Target, a xylose isomerase-like TIM barrel domain-containing protein from Haloferax sp. Atlit-12N: MDTVVLPYLDAAHFDSAEAVTETAALVESVAVPLKDAGFDFCYHNHDHELTSVSGEYETALDLLAAELETVDLELDVGWVQAAGHDPVTFLERHADHIDLVHAKDIVTATRTPVEAGTGDVDFKAIEVAVRDAGCSWAIYEHDSPSDPLDSLSHGAGFLSAWKKR

Starting nanobody, numbered sequentially along the chain: QVQLVESGGGLVQAGGSLRLSCAASGYISSLLTMGWYRQAPGKERELVAGIIILFQFTYYADSVKGRFTISRDNAKNTVYLQMNSLKPEDTAVYYCAATTFVRPGEYYWGQGTQVTVSS

Modelled complex:
């Protein structure tokens, strides 16, 4: 199964409820030819989508999740936490719309992605929430490792130890 | 409201190459995707390759990965399909297709161009 991930849309797509509604429609329109071709299609968040919008939803990402129909989220819990929101609560609210949880670690104070297990993300709490939601997840080392071979070895070891817990 | 005109089809020996072109005109400011589909005699129309315009992201059917390349010339609103290592199984009418964000789920089609690959 091949998945196409839209990794980023700039802040203009999320700066009002109207902008988010238009963004959901745009993303759903892109999904049509991709799904006809046998691809799944997901949006991967960063931190800027967790901005406030007017209405009944706490963040623009909440509104996007509620308005998407066939497109799921690949939820990056590190960026949710960096934005000052609880990734466990977000995951529980939108479990039906999340296909994959991308568990990146982050130092919250500096908003810096770090190797798994060296930052502030509570992976035990995330694991429980992921299991309860019935979604898939993967732990990612970090975006720009200084030594790719060393980073791959560390990530594989951490993921194996985490799954045993 | 979008017109698509294909060109570049023809007869080629197995192992050969062809390049298809599709020029878009009309209400092109709302284009969301452009791509290529094909239909062999007695078969359903199937995806070959596509581009998501805003993100310049390409996708391919498994049967053509590594052999076909889709590209776009933004200045001319033209999409190309470079077809290499052609096989007799690639024989079909090739159709350019486009979607827009104004009418989600609606496809615009070209007239088709015949590609015939002889063994």

All structures and effects here come from comparing computed predictions, and none is measured.

## Candidate 1

Problem: Binder Leu54 in CDR2 packs against target Leu26, Tyr59 lies on target Leu34 and Phe39, and Gly105 in CDR3 grazes target Val32. What does Leu54Phe/Tyr59Phe/Gly105Tyr do to the starting design?

Solution: The combination is predicted to be deleterious. It has no reliable placement on the target, so new contacts cannot be read. The added rings at 54 and 105 may crowd the interface, but no substitution can be singled out.

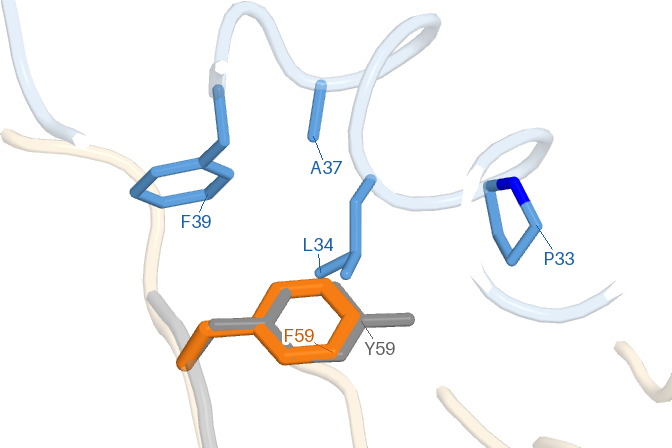
Tyr59Phe laid onto the earlier pose near target Leu34 and Phe39, with the old side chain gray, the new one orange and target residues blue. These views use one predicted model apiece and draw its polar contacts as dashes; a bond that most other predictions lack is treated as absent in the text.

## Candidate 2

Problem: In CDR2, binder Ile52 touches target Val30 and Leu34, and Phe55 touches target Leu6 and Leu9. In CDR3, Tyr107 rests on target Pro33 and hydrogen-bonds to Asp36. How does Ile52Leu/Phe55Tyr/Tyr107Val fare?

Solution: A deleterious effect is predicted, with the binding pose uncertain. Tyrosine brings a hydroxyl toward nonpolar leucines and valine cannot make the side-chain hydrogen bond, either of which might contribute.

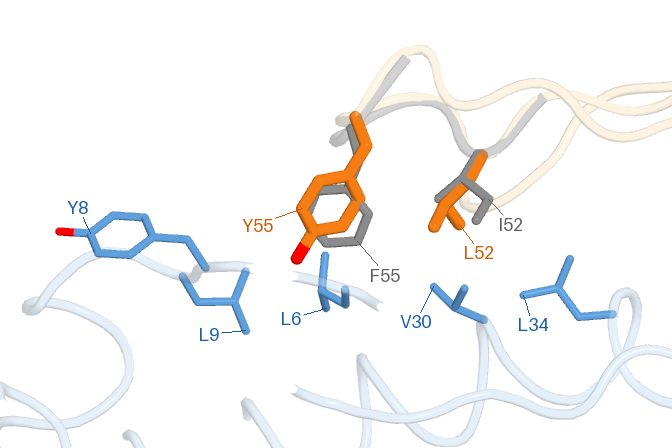
Phe55Tyr and Ile52Leu laid onto the earlier pose beside target Leu6, Leu9, Val30 and Leu34.

## Candidate 3

Problem: Binder Phe55 covers target Leu6 and Leu9, Tyr59 covers target Leu34 and Phe39, and Phe101 in CDR3 meets target Leu26. What follows from Phe55Trp/Tyr59Arg/Phe101Gly?

Solution: These substitutions are predicted to be deleterious, and no dependable pose emerges. They enlarge one ring, put a charge against a hydrophobic patch and remove another ring, so several causes are plausible.

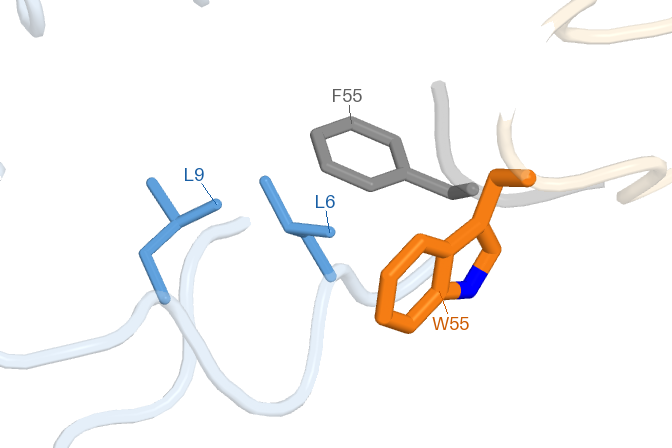
Phe55Trp laid onto the earlier pose next to target Leu6 and Leu9.

## Candidate 4

Problem: Binder Leu32 in CDR1 sits on Leu26, Ser29 and Val30 of a target helix. Phe57 in CDR2 touches target Val4 on a strand, and Tyr107 engages target Pro33 and Asp36. What is the effect of Leu32Asn/Phe57Tyr/Tyr107Met?

Solution: The predicted effect is neutral, and the starting design stays. Asn32 hydrogen-bonds to the backbone of target Ser29, while Tyr57 packs against target Val4 and Val5 and bonds to the latter's backbone. Binder Phe101 gains target Val30, but Met107 finds no lasting partner. The gains may offset the lost contacts.

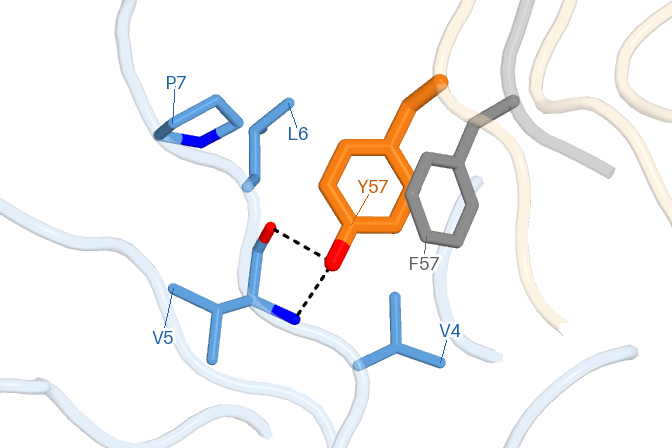
Phe57Tyr beside target Val4, Val5, Leu6 and Pro7.

## Candidate 5

Problem: Binder Ile52 rests on target Val30 and Leu34, Phe57 on target Val4, and Tyr107 on target Pro33, with its bond to Asp36. How does Ile52Phe/Phe57Arg/Tyr107Asp compare?

Solution: It is predicted to be deleterious, without a trustworthy pose. Asp107 could repel target Asp36, while Arg57 brings charge and Phe52 brings bulk to a nonpolar surface.

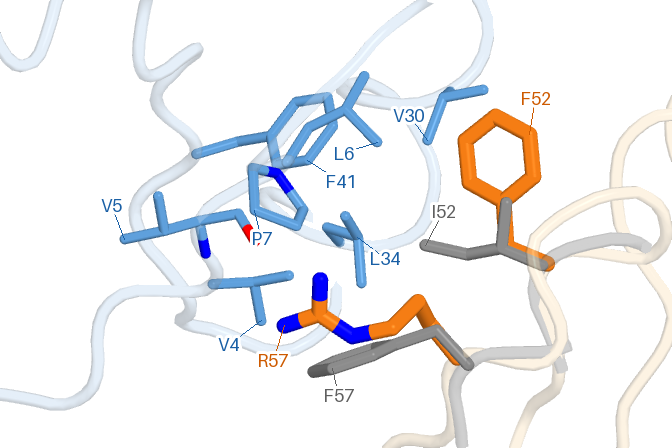
Phe57Arg and Ile52Phe laid onto the earlier pose near target Val4, Val30 and Leu34.

## Candidate 6

Problem: Binder Leu32 contacts target Leu26, Ser29 and Val30, Gln56 in CDR2 has no steady partner, and Tyr107 contacts target Pro33 and Asp36. What does Leu32Val/Gln56Gly/Tyr107Asp do?

Solution: The prediction is deleterious, and the pose is unresolved. Asp107 is shared with candidate 5, which makes repulsion from target Asp36 a reasonable suspect, though neither candidate isolates it.

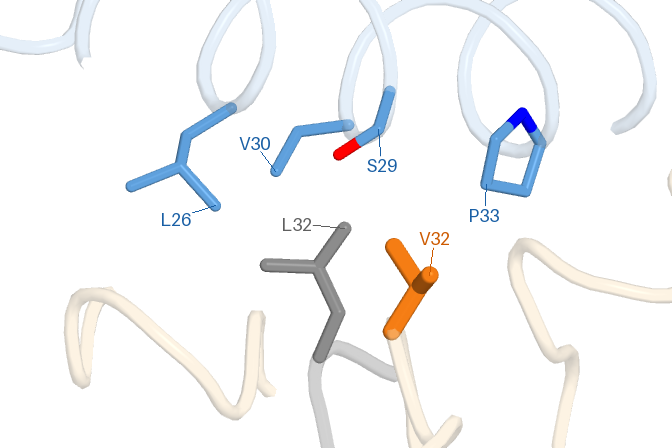
Leu32Val with target Leu26, Ser29, Val30 and Pro33.

## Candidate 7

Problem: Binder Leu32 lies on target Leu26, Ser29 and Val30, its neighbor Thr33 on target Pro33, and Phe55 on target Leu6 and Leu9. What comes of Leu32Glu/Thr33Tyr/Phe55Ala?

Solution: Together they are predicted to be deleterious, leaving no credible placement. Charge and bulk in CDR1 may fit the helix poorly, and alanine offers much less hydrophobic surface than phenylalanine.

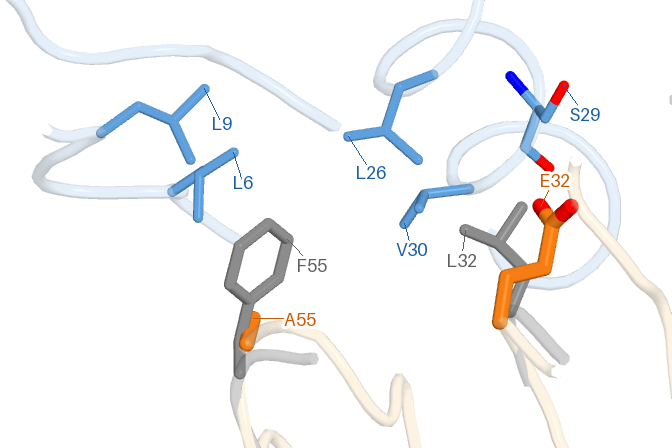
Leu32Glu and Phe55Ala laid onto the earlier pose near target Leu6, Leu9, Leu26 and Val30.

## Candidate 8

Problem: Binder Leu32 spans target Leu26, Ser29 and Val30. What does Leu32Val do alone?

Solution: This substitution is predicted to be beneficial and gives the best design so far. Val32 keeps target Ser29 and Val30 but gives up Leu26. Fewer contacts do not explain a gain, though a shorter side chain may seat more easily against the helix. Candidate 6 probably suffered from its other substitutions.

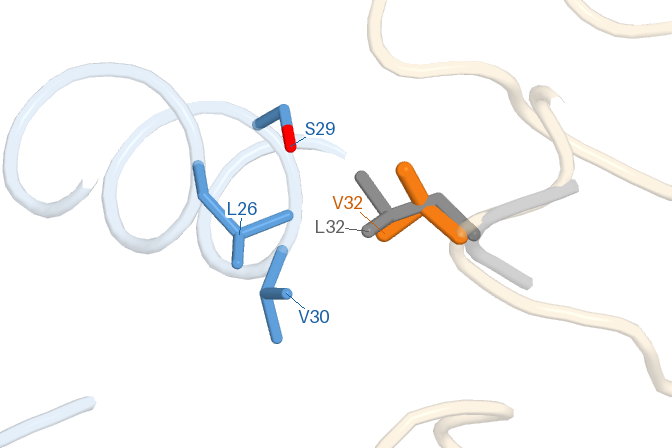
Leu32Val against target Leu26, Ser29 and Val30.

## Candidate 9

Problem: With Val32 in place, binder Tyr59 packs against target Leu34 and Phe39, Phe101 skims target Ser29, and Pro104 in CDR3 has no steady contact. How does Tyr59Leu/Phe101Tyr/Pro104Glu fare?

Solution: A strongly deleterious effect is predicted, with no reliable pose. Losing the ring at 59 may weaken packing, and replacing proline may loosen CDR3.

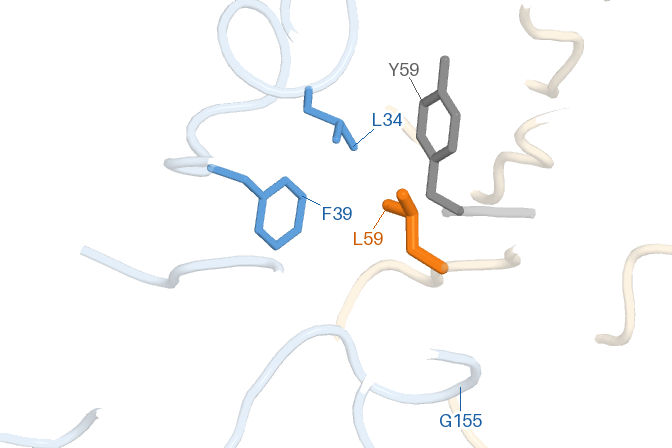
Tyr59Leu with target Leu34 and Phe39.

## Candidate 10

Problem: Binder Thr33 in CDR1 and Thr99 in CDR3 both touch target Pro33, while Val102 has no regular partner. What is the effect of Thr33Ser/Thr99Val/Val102Tyr?

Solution: The set is predicted to be beneficial, and all three join Val32 in the best design so far. Ser33 and Val99 still meet target Pro33, and Tyr102 makes no steady contact. Binder Leu54, Phe55 and Phe57 gain target Leu6, Val4 and Leu34, respectively. Binder Tyr107 leaves target Pro33, and an unfavorable approach of binder Asp62 to target Asp2 disappears. The benefit may come from CDR2 seating better, but no one substitution can claim it.

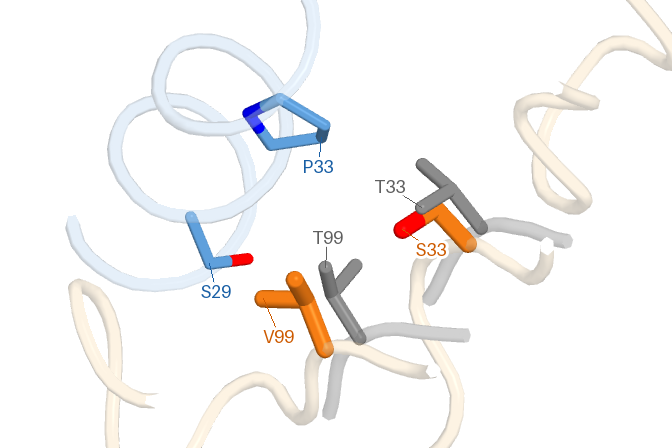
Thr99Val and Thr33Ser near target Ser29 and Pro33.

## Candidate 11

Problem: Binder Tyr107 now contacts the target only through its hydrogen bond to Asp36. What does Tyr107Trp do?

Solution: It is predicted to be strongly deleterious. Trp107 packs against target Pro33 without the hydrogen bond, and the binder shifts. Binder Val32 trades target Ser29 and Val30 for Leu26, Ser33 loses target Pro33, and framework Leu47 gains target Pro33 and Asp36. The larger ring probably displaces CDR1, since losing the bond was tolerated in candidate 4.

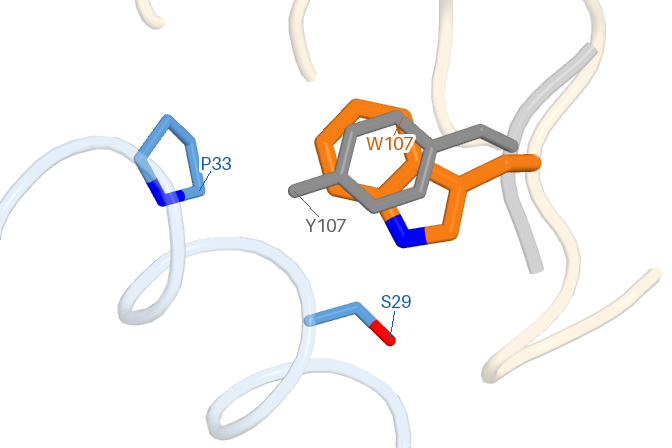
Tyr107Trp near target Ser29 and Pro33, with the old binder laid onto the new pose.

## Candidate 12

Problem: Binder Leu54 contacts target Leu6, Leu9 and Leu26, Phe57 contacts target Val4 and Leu34, and Pro104 contacts target Ser29. How does Leu54Tyr/Phe57Lys/Pro104Asp compare with the best design so far?

Solution: The predicted effect is strongly deleterious, and the placement is unreliable. A bulky polar ring and a charged lysine probably suit this hydrophobic surface badly, though Asp104 may also contribute.

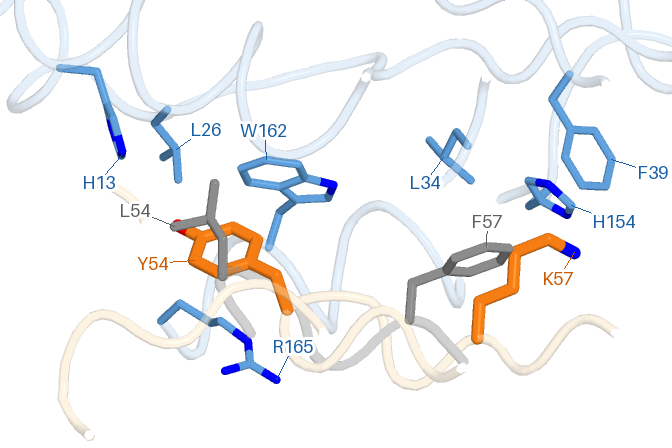
Leu54Tyr and Phe57Lys with target residues including Leu26, Leu34 and Phe39.

## Candidate 13

Problem: Binder Phe55 lies against Val4, Leu6 and Phe41 on the target's strands. What follows from Phe55Leu?

Solution: The change is predicted to be neutral and is not kept. Leu55 holds only target Leu6. A sizeable hydrophobic side chain on that residue seems sufficient in this design, even without a ring.

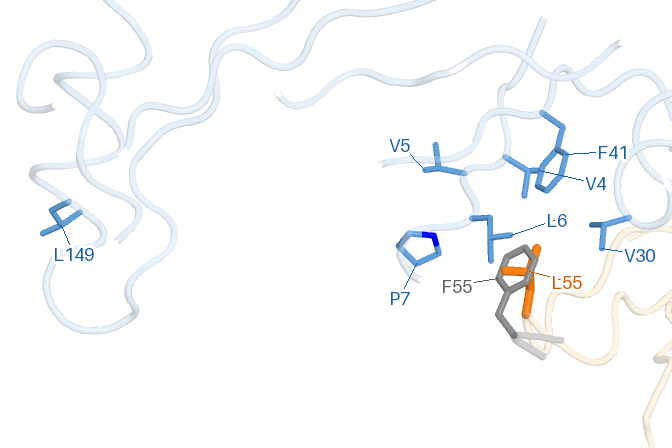
Phe55Leu beside target Val4, Leu6 and Phe41.

## Candidate 14

Problem: Binder Gln56 has no steady contact, Val99 packs against target Pro33, and Phe101 only brushes target Leu26 and Ser29. What does Gln56Gly/Val99Thr/Phe101Asn do?

Solution: A beneficial effect is predicted, and all three enter the best design so far, returning position 99 to threonine. Gly56 has no steady partner, Thr99 grazes target Pro33, and Asn101 grazes target Ser29. These contacts do not explain the gain; glycine might ease the CDR2 turn. Its presence here also strengthens the case against Asp107 in candidate 6.

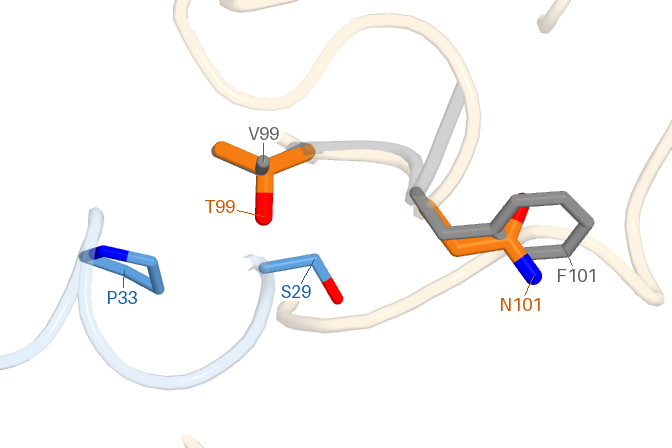
Val99Thr and Phe101Asn near target Ser29 and Pro33, with the old binder laid onto the new pose.

## Candidate 15

Problem: Binder Phe55 touches target Val4, Leu6 and Phe41, Pro104 touches target Ser29, and Tyr107 bonds to target Asp36. How does Phe55Leu/Pro104Thr/Tyr107Val fare?

Solution: This candidate is predicted to be deleterious. Leu55 keeps only target Leu6, Thr104 moves to target Val32, and Val107 has no stable contact. Binder Ile52 loses target Val30, and Leu54 loses target Leu9 and Leu26. Since Phe55Leu was neutral in an earlier design, the CDR3 substitutions are the likelier cause.

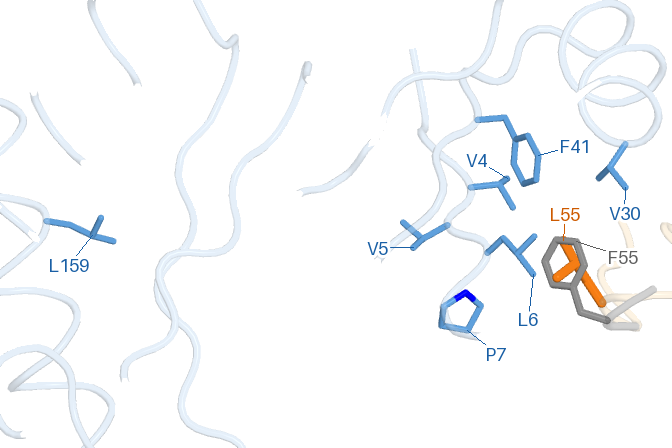
Phe55Leu with target Val4, Leu6, Val30 and Phe41.

## Candidate 16

Problem: Binder Phe57 bridges target Val4, Leu34 and Phe39. What is the effect of Phe57Met?

Solution: Methionine is predicted to be strongly deleterious here. It only skims target Val4, Val5 and Phe41. Binder Phe55 gains target Leu9, but Ile52 loses target Pro33 and Leu54 loses target Leu6 and Leu9. A rigid, flat ring probably braces CDR2 in a way a flexible chain cannot, which fits the tolerance of tyrosine in candidate 4.

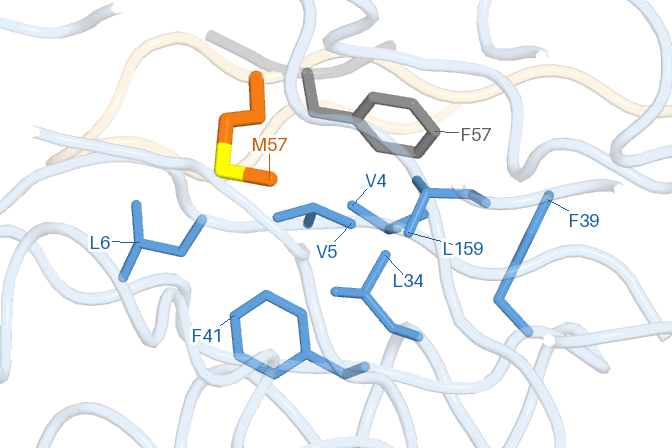
Phe57Met among target Val4, Val5, Leu34, Phe39 and Phe41.

## Candidate 17

Problem: Binder Ser33 meets target Pro33, Leu54 meets target Leu6, Leu9, Leu26 and Val30, and Tyr107 bonds to target Asp36. What comes of Ser33Leu/Leu54Ile/Tyr107Arg?

Solution: The outcome is predicted to be strongly deleterious, with no convincing pose. Arginine could in principle pair with target Asp36, but bulk at 33 or altered branching at 54 may spoil the fit. The causes cannot be separated.

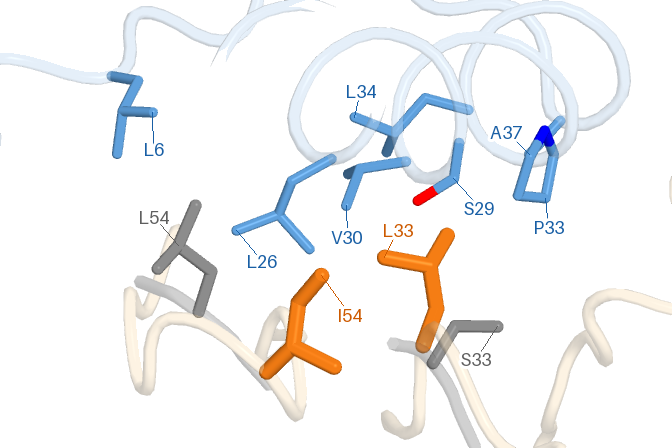
Leu54Ile and Ser33Leu with target Leu6, Leu26, Val30 and Pro33.

## Candidate 18

Problem: Binder Ile52 packs against target Val30, Pro33 and Leu34, Phe55 against target Val4, Leu6 and Phe41, and Tyr107 bonds to target Asp36. What does Ile52Leu/Phe55Ile/Tyr107His do?

Solution: The trio is predicted to be strongly deleterious. Leu52 loses target Pro33, Ile55 retains only target Leu6, and His107 merely brushes target Asp36. Binder Leu54 also loses target Leu6 and Leu9. Individually conservative changes seem to add up to looser packing.

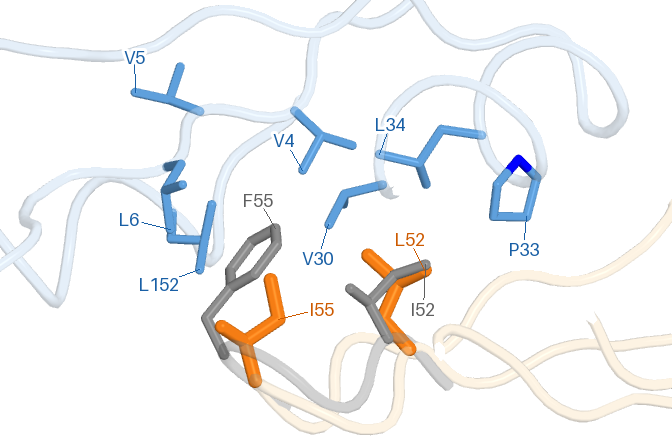
Phe55Ile and Ile52Leu near target Val4, Leu6, Val30, Pro33 and Leu34.

## What the predictions favor

The best design overall is candidate 14: QVQLVESGGGLVQAGGSLRLSCAASGYISSLVSMGWYRQAPGKERELVAGIIILFGFTYYADSVKGRFTISRDNAKNTVYLQMNSLKPEDTAVYYCAATTNYRPGEYYWGQGTQVTVSS

It carries Leu32Val/Thr33Ser/Gln56Gly/Phe101Asn/Val102Tyr and is predicted to be far better than the start, with a confidently modelled interface.

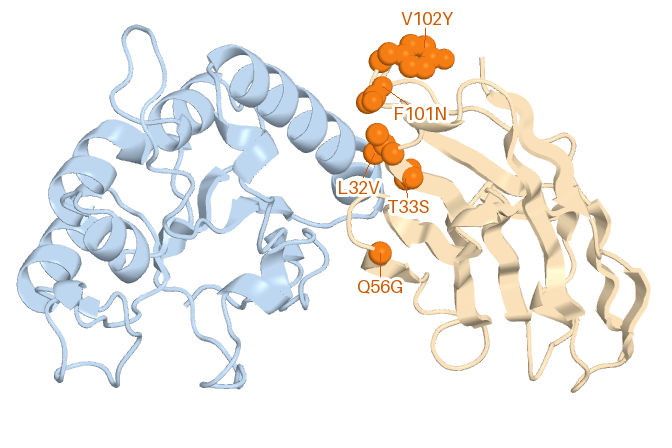
The final complex, with the target pale blue, the binder pale orange and side chains that differ from the start as orange spheres.

The predictions favor a hydrophobic CDR2 spanning the target's helix and strands. Binder Ile52 covers target Val30, Pro33 and Leu34, and Leu54 reaches target Leu6, Leu9, Leu26 and Val30. Position 55 suits phenylalanine, or leucine, against target Leu6. An aromatic ring at 57, over target Val4, Leu34 and Phe39, has the clearest support. Binder Tyr59 and Leu47 extend the patch to target Ala37.

Along the helix, the predictions favor small side chains, with binder Val32 on target Ser29 and Val30, and Ser33 on target Pro33. In CDR3, Pro104 rests on target Ser29 and Tyr107 hydrogen-bonds to target Asp36.

They disfavor methionine at 57 and tryptophan at 107, each tested alone. With less certainty, because these came only in combinations, they also disfavor charges on the hydrophobic patch, extra bulk at 33, 52 or 54, and aspartate facing target Asp36.